# Nanobody substitutions against bacterial molybdopterin adenylyltransferase

The target is bacterial molybdopterin adenylyltransferase: MCGCNHRTPRDQRCSGVSKGPDVEKKYGGSIRIGILTVSDRASRGEYADEGGPAVHDYLREVLCVSWDPEIQIVSDEVECVATAIKDMSSHGCCLIITTGGTGPAPRDVTPEATERVCSKMLPGFGELMRQVSLQYVPTAILSRQTAGVCGGALVVNLPGRPKSICECLDAVFPAIPYCIDLIHTGNTTPPYLETDPIRMKSFRPKGK

The starting nanobody, numbered sequentially along its chain: EVQLVESGGGLVQAGGSLRLSCVASGIDVRYATLAWYRQPPGNERDWVATIDPYETDYADSVKGRFTVSRDNAKNTLYLQMNSLEPEDTATYYCWDGFWNIWGQGTLVTVSS

In silico complex, binder last:
């Protein structure tokens, strides 16, 4: 389907990229990625989470580097979402992907929480994701998803539906590794995030 | 692979206490949303309690008598059950809300 259903050996797929030791010398840190589900019902244990696992399965499918998830489920409270994002950033996550809480309903607060904790907003992520989603359903105009920088982490808001998650990530993921490079400009041991080129080609300007 | 293994069930007299353990692997209990459920003989599973990094919540029927806690070093979730009643007789399950994974359960029997 969107490639979310199969486990594959992860670390060895990057060998097909053929940059070899030079890539490894450039980066020294382990990759930590936050997956934050925003859902009142899931946070109370009423239903199994569907959005978070879809994000996890996507990352397993497209990443060719070793990485560790930090997984949390929080209620649709602005303080809970904001605190979780800041915690994940302070724990060393270089990428934090949220799912849920991006619509116009009274309890949808994920964009507001993101704006509260980010030093820079990256509205182009939301713009592209909405443009792609509008090809499938006209109500995508109602989505308020965005992205931003919180400490050393890129924060990206996604909708809650698994199919929408894969569609949105397919649109923006090519830019994500380079965005993380830029966030860590000057870091002597920056995280190195890379995609399996068979699954997803990410873009870095030449010379990098 | 995520696994949850419950233990600590047994026979106890009414008014007694028992502590259940749920050892987790493949998840970090520090950050996980975990729950206890119970299934009385011949009945459906009932929610007992949920714990996440910030809060715990309890079903009304166990509030004040049951306490959920965790030991992050042992990656283990606990359910302390006090003032047990015959109606607490059930198989108790640990559940992870993200992966939708259940343990195999541990039986608690409360005799009158």
């Amino acid at each position: 389907m969107c490639g979310c259903n199969h486990r594959t050996p992860r670390d060895q797929r990057c060998s097909g990229v053929s940059k070899g030791p030079d890539v490894e010398k450039k980066y020294g840190g382990s990759i930590r990625i936050g997956i934050l589900t925003v859902s009142d019902r899931a946070s109370r244990g009423e239903y199994a989470d569907e959005g978070g696992p879809a994000v996890h399965d996507y990352l397993r499918e497209v990443l060719c580097v070793s990485w560790d998830p930090e997984i949390q489920i929080v209620s649709d409270e602005v303080e809970c979402v904001a605190t979780a994002i800041k915690d994940m950033s302070s724990h060393g996550c270089c990428l934090i992907i949220t799912t849920g809480g991006t619509g116009p309903a009274p309890r949808d607060v994920t964009p507001e929480a993101t704006e509260r904790v980010c030093s820079k907003m990256l509205p182009g992520f939301g713009e592209l994701m909405r443009q792609v989603s509008l090809q499938y359903v006209p109500t995508a105009i109602l989505s308020r998803q965005t992205a931003g920088v919180c400490g050393g982490a890129l924060v990206v808001n996604l909708p809650g539906r698994p199919k929408s998650i894969c569609e949105c990530l397919d649109a923006v993921f090519p830019a994500i590794p380079y965005c993380i490079d830029l966030i860590h400009t000057g870091n002597t041991t920056p995280p190195y995030l890379e995609t399996d080129p068979i699954r997803m080609k990410s873009f870095r300007p030449k010379g990098k | 692979e995520v696994q949850l293994v419950e233990s600590g069930g047994g026979l106890v007299q009414a008014g007694g206490s028992l502590r259940l353990s749920c050892v987790a692997s493949g998840i970090d209990v520090r950050y996980a949303t975990l729950a206890w459920y119970r299934q009385p003989p011949g009945n459906e599973r009932d929610w007992v309690a949920t714990i996440d990094p910030y809060e715990t919540d309890y079903a009304d029927s166990v509030k004040g008598r049951f306490t959920v806690s965790r030991d992050n070093a042992k990656n283990t979730l606990y359910l302390q059950m006090n003032s047990l009643e015959p109606e607490d007789t059930a198989t108790y399950y640990c559940w992870d809300g993200f992966w939708n994974i259940w343990g195999q359960g541990t039986l608690v029997t409360v005799s009158s």

All structures and outcomes here are computed predictions, not measurements.

## CDR2 beside target Arg44

Against the target, D57Y makes for a better predicted binder. The binder's Asp57 in CDR2 has no stable contact, whereas Tyr57 rests against target Arg44. An aromatic ring can lie along an arginine side chain, which probably explains the gain. This mutant becomes the incumbent, the best design so far and the base for further substitutions.

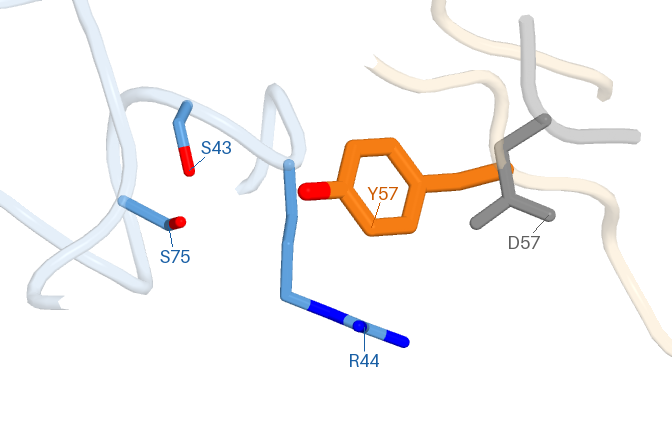
D57Y near target Ser43, Arg44 and Ser75, with the old side chain gray, the new one orange and target residues blue. Each close-up shows one of several predicted models, with close polar atoms joined by dashes; some don't hold up in repeat predictions, and the text doesn't count them.

## CDR3 and the neighboring loops

From what the model says, W95Y with F98V likely diminishes binding a great deal. In the incumbent's CDR3, Trp95 covers target Gly45, Tyr47 and Ala48, while Phe98 nestles among target Ile35, Gly52, Pro53, Ile71 and Ile73. The mutant cannot be placed reliably. Both substitutions remove nonpolar surface, so either could be responsible.

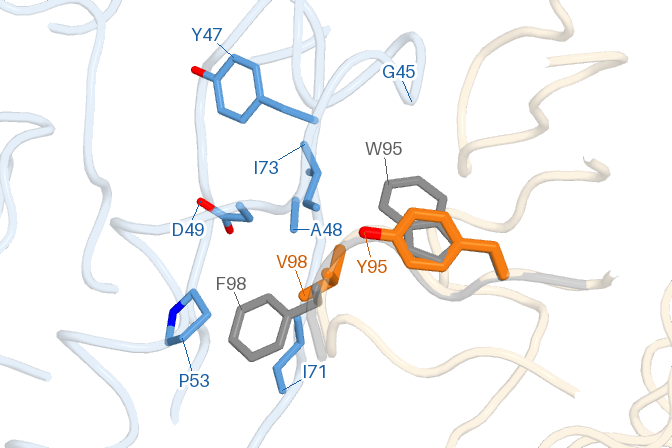
W95Y and F98V, overlaid on the incumbent's pose, near target Tyr47, Ala48, Pro53 and Ile71.

The D52Y and G97Y substitutions together sharply reduce predicted affinity. The binder's Asp52 only grazes target Ser43 and Ile73, and its Gly97 makes a backbone-to-backbone hydrogen bond with target Asp49. No dependable binding geometry emerges with the tyrosines. Crowding is plausible, though I can't assign it to either ring.

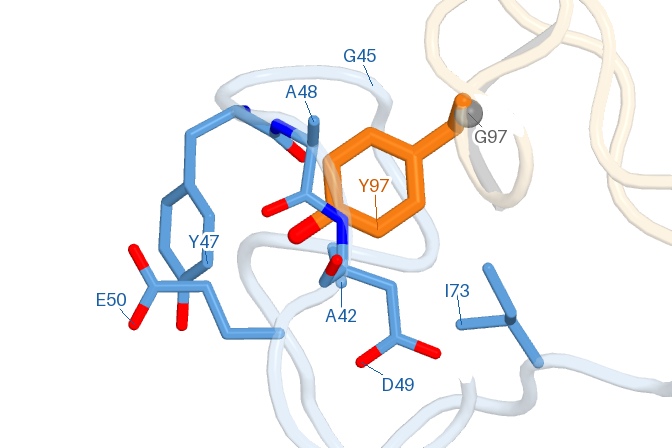
G97Y, overlaid on the incumbent's pose, near target Ala42, Asp49 and Ile73.

For the Y31K and W99I variant, the computed strength of binding shrinks greatly. Tyr31 in CDR1 normally leans on target Gln72 and His91, and Trp99 in CDR3 on target His56 and Ile71. The mutant's position on the target is uncertain. Flexible lysine and smaller isoleucine may be poor stand-ins for flat rings, but their effects aren't separated.

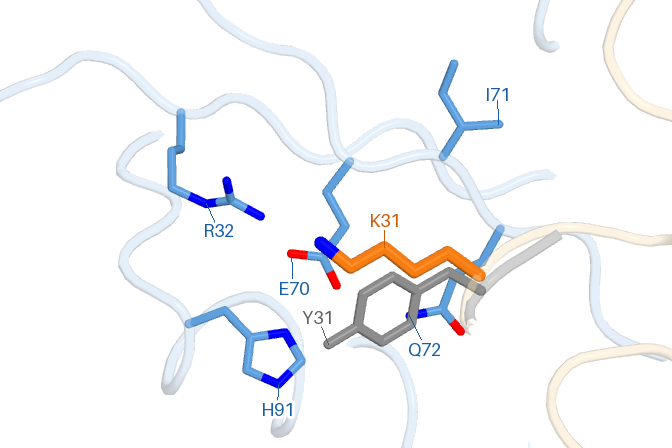
Y31K, overlaid on the incumbent's pose, near target Glu70, Gln72 and His91.

Next the binder is changed by Y31F, with no net effect on predicted binding. Phe31 keeps the contacts with target Gln72 and His91 and also touches target Glu70. The hydroxyl therefore looks dispensable as long as the ring remains. The incumbent keeps Tyr31.

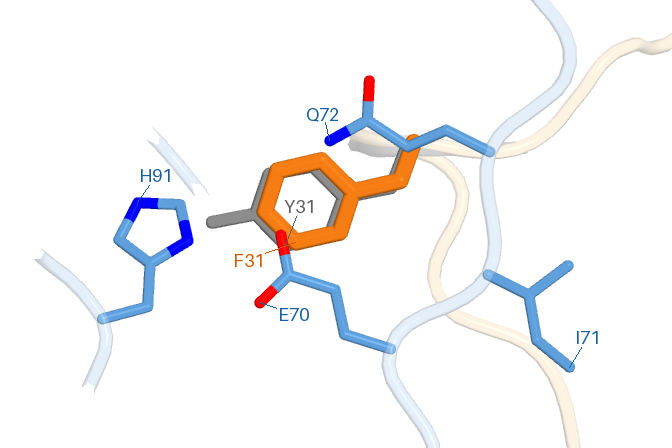
Y31F beside target Glu70, Gln72 and His91.

## Aromatics in CDR2 and the CDR3 tip

With Y57W, this binder is expected to grip the target worse. Trp57 still meets target Arg44, as Tyr57 does, and reaches target Ser43 too. The contacts don't explain the loss, but they do show that touching more of the target need not help.

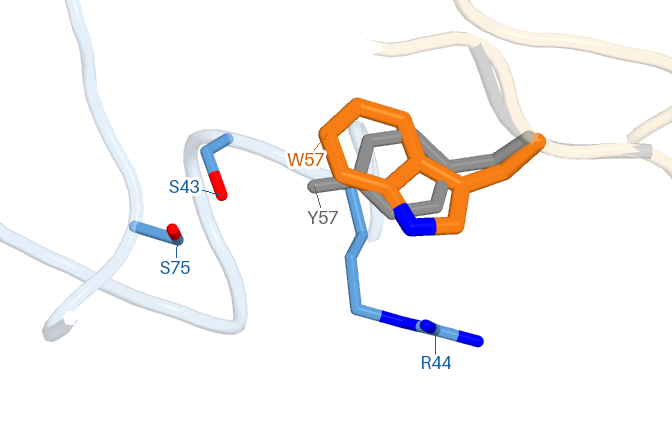
Y57W beside target Ser43, Arg44 and Ser75.

Against the target, Y57W plus F98N makes for a far worse predicted binder. There is no reliable pose in which to trace either the contact with target Arg44 or the pocket around the binder's Phe98. Since Y57W alone does less harm, F98N probably adds the rest, by putting a small polar amide into largely nonpolar surroundings.

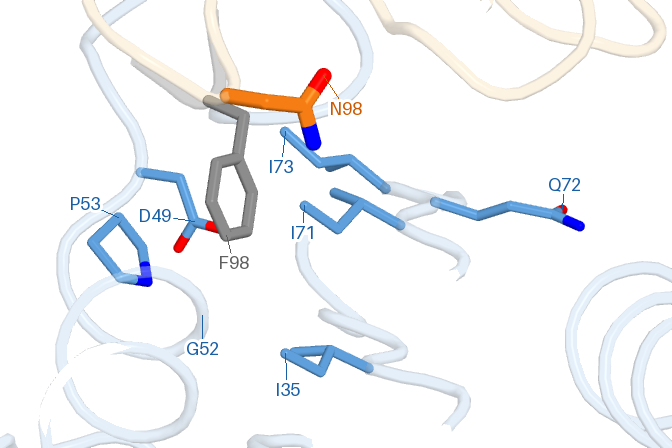
F98N, overlaid on the incumbent's pose, near target Ile35, Pro53, Ile71 and Ile73.

According to the model, F98V with N100Q likely diminishes binding severely. Phe98 loses its ring, and the binder's Asp-like amide at 100, which lies against target Ala48, grows longer. Again the complex is too uncertain to read. I suspect the missing ring, although N100Q may contribute.

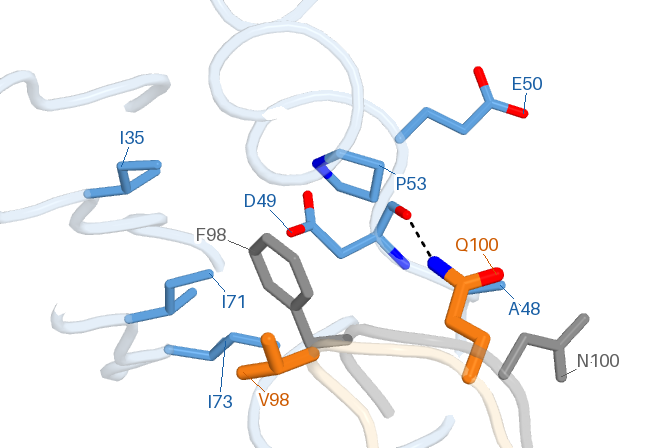
F98V and N100Q near target Ile35, Ala48, Pro53 and Ile71.

The G97R and F98Q substitutions greatly reduce modelled affinity, and no trustworthy pose remains. Arginine brings bulk and charge where the binder's backbone pairs with target Asp49, while glutamine puts a polar group in place of Phe98. Both are plausible liabilities, and the nearby aspartate is evidently not enough to rescue the pair.

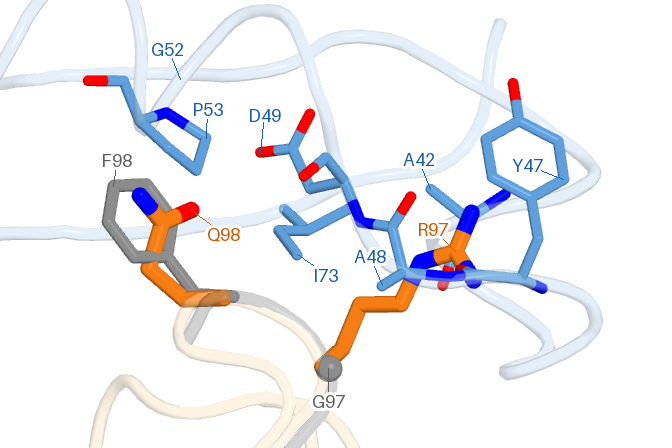
G97R and F98Q, overlaid on the incumbent's pose, near target Asp49, Pro53 and Ile73.

## CDR2 along the target's strand

For the D52N and P53A variant, the predicted strength of binding grows substantially. Asn52 grazes target Ser43 and Ile73 just as Asp52 does, and Ala53 touches target Gln72 more lightly than the proline. Elsewhere, the binder's Glu55 gains a hydrogen bond to target Ser75, and its Phe98 loses contact with target Ile73.

The benefit may be indirect: removing a charge and a rigid proline could let CDR2 settle more comfortably. Neither substitution is tested alone, and both go into the new incumbent.

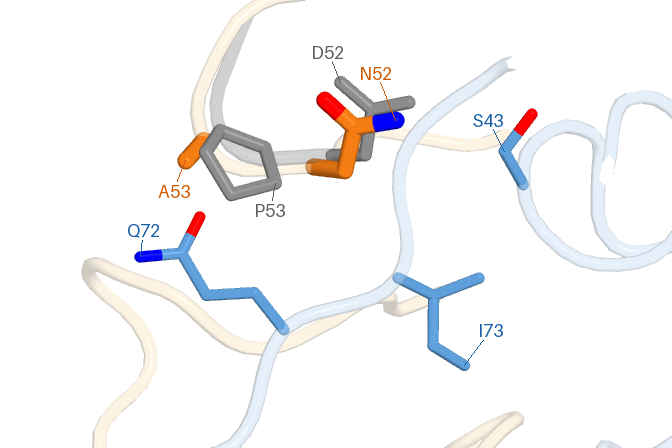
D52N and P53A beside target Ser43, Gln72 and Ile73.

## The tip and flank of CDR3

The binder now receives F98V and W99L, and what follows for predicted binding is major impairment. Phe98 spans target Gly52, Pro53, His56 and Ile71, but Val98 reaches only target Ile71 and Ile73. Leu99 keeps neither of Trp99's contacts, target His56 and Ile71.

The binder's Asn52 and Glu55 gain hydrogen bonds to the target's backbone, while its Thr33 and Tyr54 lose theirs to target Ile73 and Gln72. Being hydrophobic seems insufficient at this tip, as the smaller pair no longer reaches the target's helix.

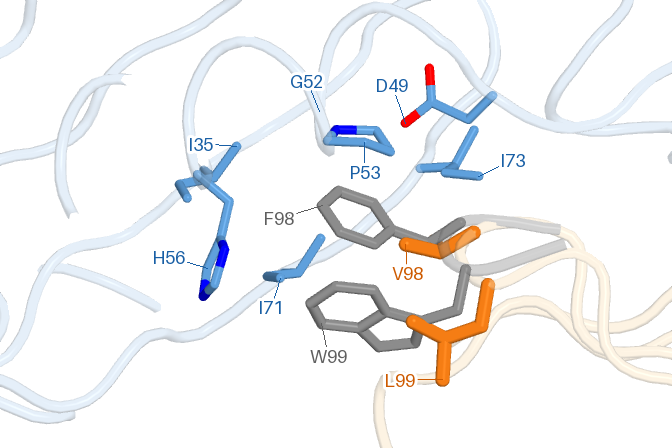
F98V and W99L near target Gly52, Pro53, His56 and Ile71.

With T56I and G97T, this binder is predicted to grip the target about the same. The binder's residue 56 has no lasting contact either way, and Thr97 retains glycine's backbone hydrogen bond to target Asp49 without adding anything. Position 97 can apparently accept a small branched side chain. Neither substitution is kept.

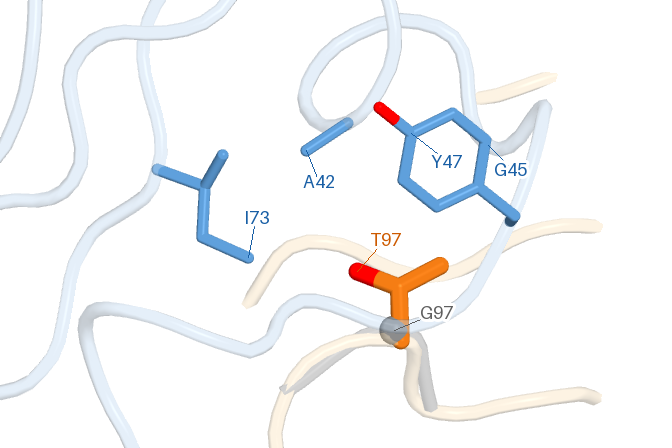
G97T near target Ala42, Gly45, Tyr47 and Ile73.

Against the target, L34V with G97V makes for a better binder in the model. Val97 preserves the backbone bond to target Asp49 and adds contacts with target Ala42, Ala48 and Ile73. Valine is shaped like threonine but has a methyl in place of the hydroxyl, which should suit those nonpolar neighbors.

The binder's residue 34 stays out of steady contact before and after. That makes Val97 the likelier contributor, though an internal effect of Val34 can't be excluded. Both are carried forward.

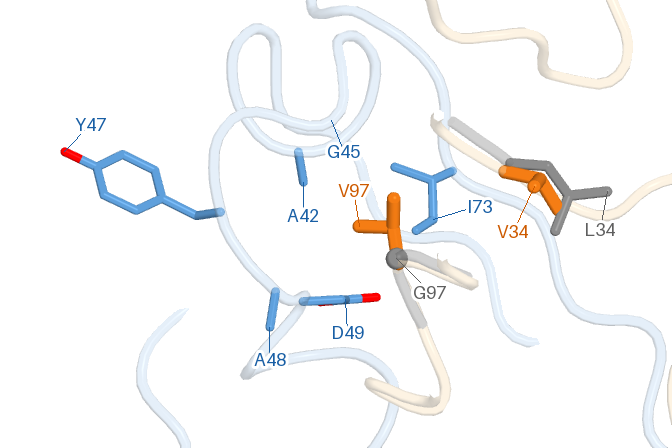
L34V and G97V, with target Ala42, Ala48, Asp49 and Ile73.

## CDR1 and CDR2 around target Ser43 and Gln72

From what the model says, T33V likely diminishes binding. Val33 touches target Ser43 and Ile73, just as Thr33 does. The binder's Asn52 gains a hydrogen bond to the backbone of target Ser43, but its Glu55 loses the bond to target Ser75 and its Tyr54 leaves target Ala84. Perhaps the threonine hydroxyl helps position the neighboring loop.

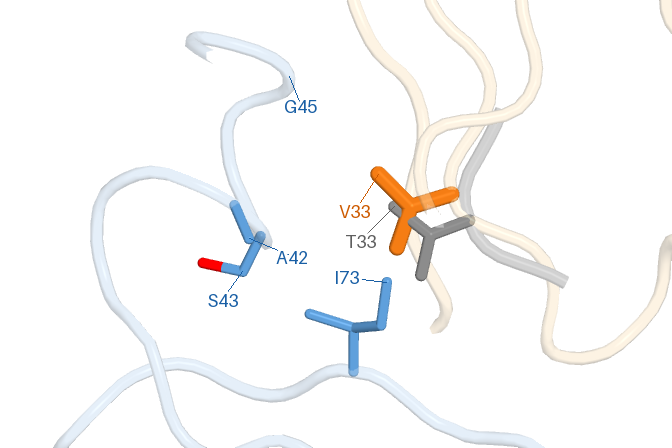
T33V beside target Ala42, Ser43 and Ile73.

The T33F and T50Q substitutions strongly reduce expected affinity. Phe33 keeps target Ile73 but trades target Ser43 for Ala42. The binder's Thr50 both touches target Arg44 and hydrogen bonds to its backbone, whereas Gln50 merely brushes target Ser43 and Gly45. An added contact between binder Tyr54 and target Gln72 doesn't compensate. Both replacements may be too large for such a close fit.

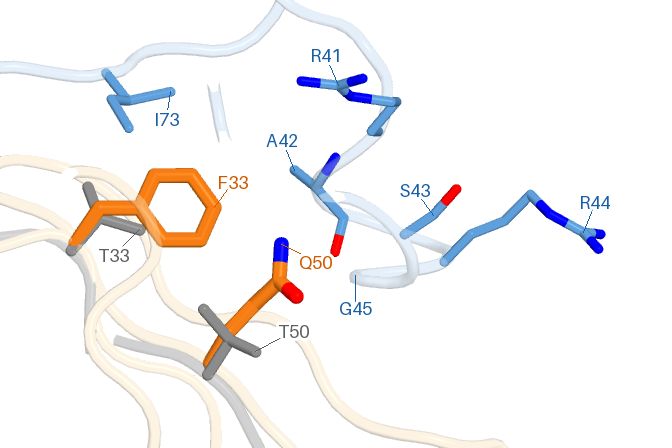
T33F and T50Q near target Ala42, Ser43, Arg44 and Ile73.

For the Y54F variant, the computed strength of binding persists. Phe54 gives up tyrosine's hydrogen bonds to target Gln72 and Asp87, yet stays against target Val74, Thr83 and Ala84 and adds Cys80. Meanwhile, binder Asn52 bonds to the backbone of target Ser43, and binder Tyr31 leaves target Glu70. The changes may cancel, or the lost bonds may be worth little more than bonds to water. Tyr54 stays.

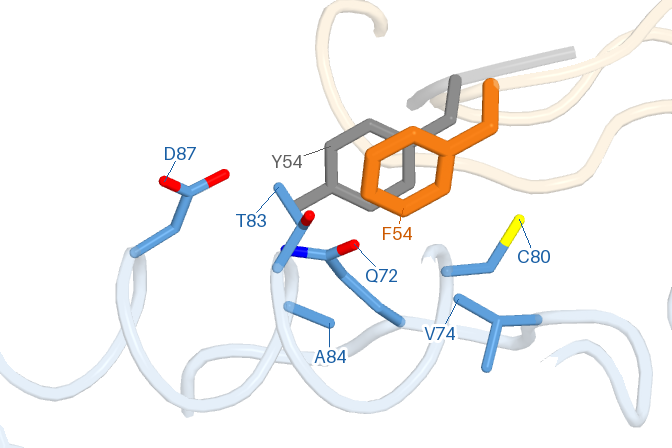
Y54F among target Gln72, Val74, Cys80, Thr83 and Asp87.

## Facing the target's Gly45 loop

The binder is changed by A35Y and W95F, and a large impairment of binding is predicted. Ala35 only skims target Gly45, while Tyr35 presses against target Ala42 and Gly45 and hydrogen bonds to their backbones. Phe95, however, holds none of Trp95's contacts with target Gly45, Tyr47 and Ala48.

The binder's Thr50 also loses target Arg44, and its Thr33 loses target Ser43, despite gains at its Trp47 and Glu55. The new ring at 35 may displace its neighbors, the ring at 95 may be too small, or both.

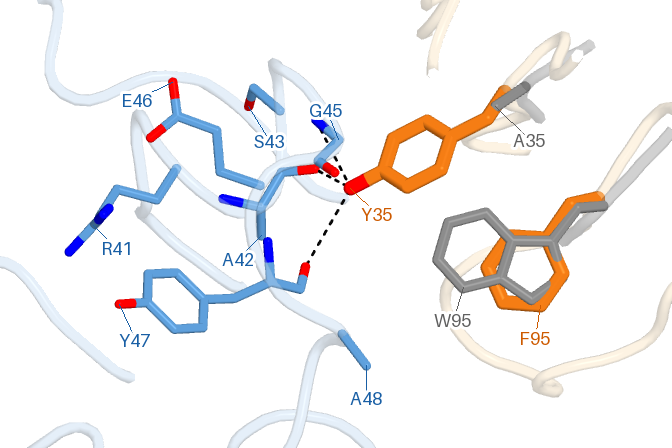
A35Y and W95F near target Ala42, Gly45, Tyr47 and Ala48.

With A35N and V97Y, this binder is expected to grip the target far worse. Asn35, like alanine, hardly meets target Gly45. Tyr97 touches target Ala42, Asp49 and Ile73 and still bonds to the Asp49 backbone, but it loses valine's contact with target Ala48. The binder's Trp95 comes away from target Gly45 and Ala48, and its Thr33 from target Ser43. This suggests the tyrosine pries the surfaces apart, though Asn35 could share the blame.

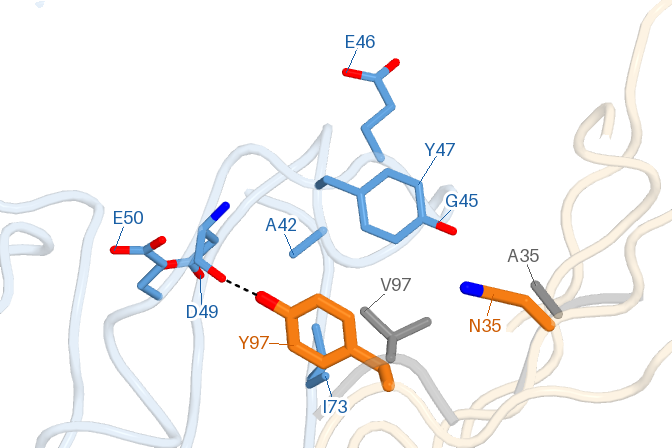
A35N and V97Y near target Ala42, Gly45, Asp49 and Ile73.

## The whole interface

The best design overall carries L34V, D52N, P53A, D57Y and G97V. It is predicted to bind far better than the starting nanobody, with a confidently modelled interface.

Its sequence is: EVQLVESGGGLVQAGGSLRLSCVASGIDVRYATVAWYRQPPGNERDWVATINAYETYYADSVKGRFTVSRDNAKNTLYLQMNSLEPEDTATYYCWDVFWNIWGQGTLVTVSS

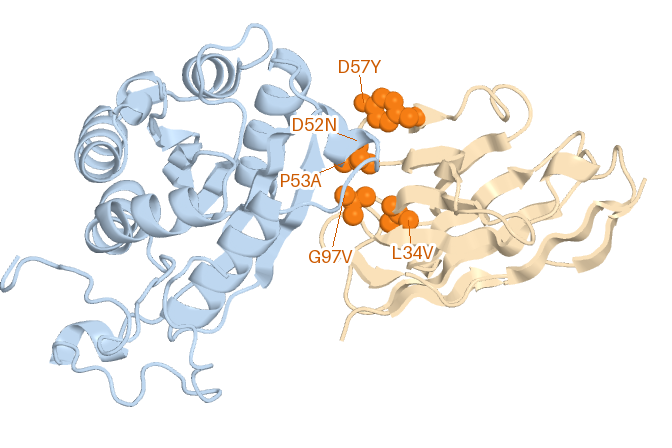
The final complex, with the target pale blue, the binder pale orange and the side chains that differ from the start as orange spheres.

The predictions favor large aromatics in the binder's CDR3: Trp95 over the target's Gly45–Ala48 loop, Phe98 against target Gly52, Pro53, His56 and Ile71, and Trp99 beside His56 and Ile71. Every mutant replacing any of them fares far worse, though always alongside another substitution. Between them, position 97 appears to suit a small nonpolar side chain such as valine, with its backbone bonded to target Asp49.

In the binder's CDR2, the model prefers tyrosine at 57 against target Arg44, and the Asn52–Ala53 pair, which comes with Glu55 bonding to target Ser75. Binder positions 31 and 54 accept either tyrosine or phenylalanine. Threonine is favored at 33, and the design retains Thr50 and framework Tyr37 and Trp47, which hydrogen bond to the target's backbone at Arg44 and Gly45.

The predictions argue against shrinking the CDR3 aromatics, putting polar residues at 98 or tryptophan at 57, and adding bulk at binder positions 33, 35, 50 or, beyond valine, 97. Except for Trp57, those warnings rest on paired substitutions, so they are firmer as a pattern than for any single position.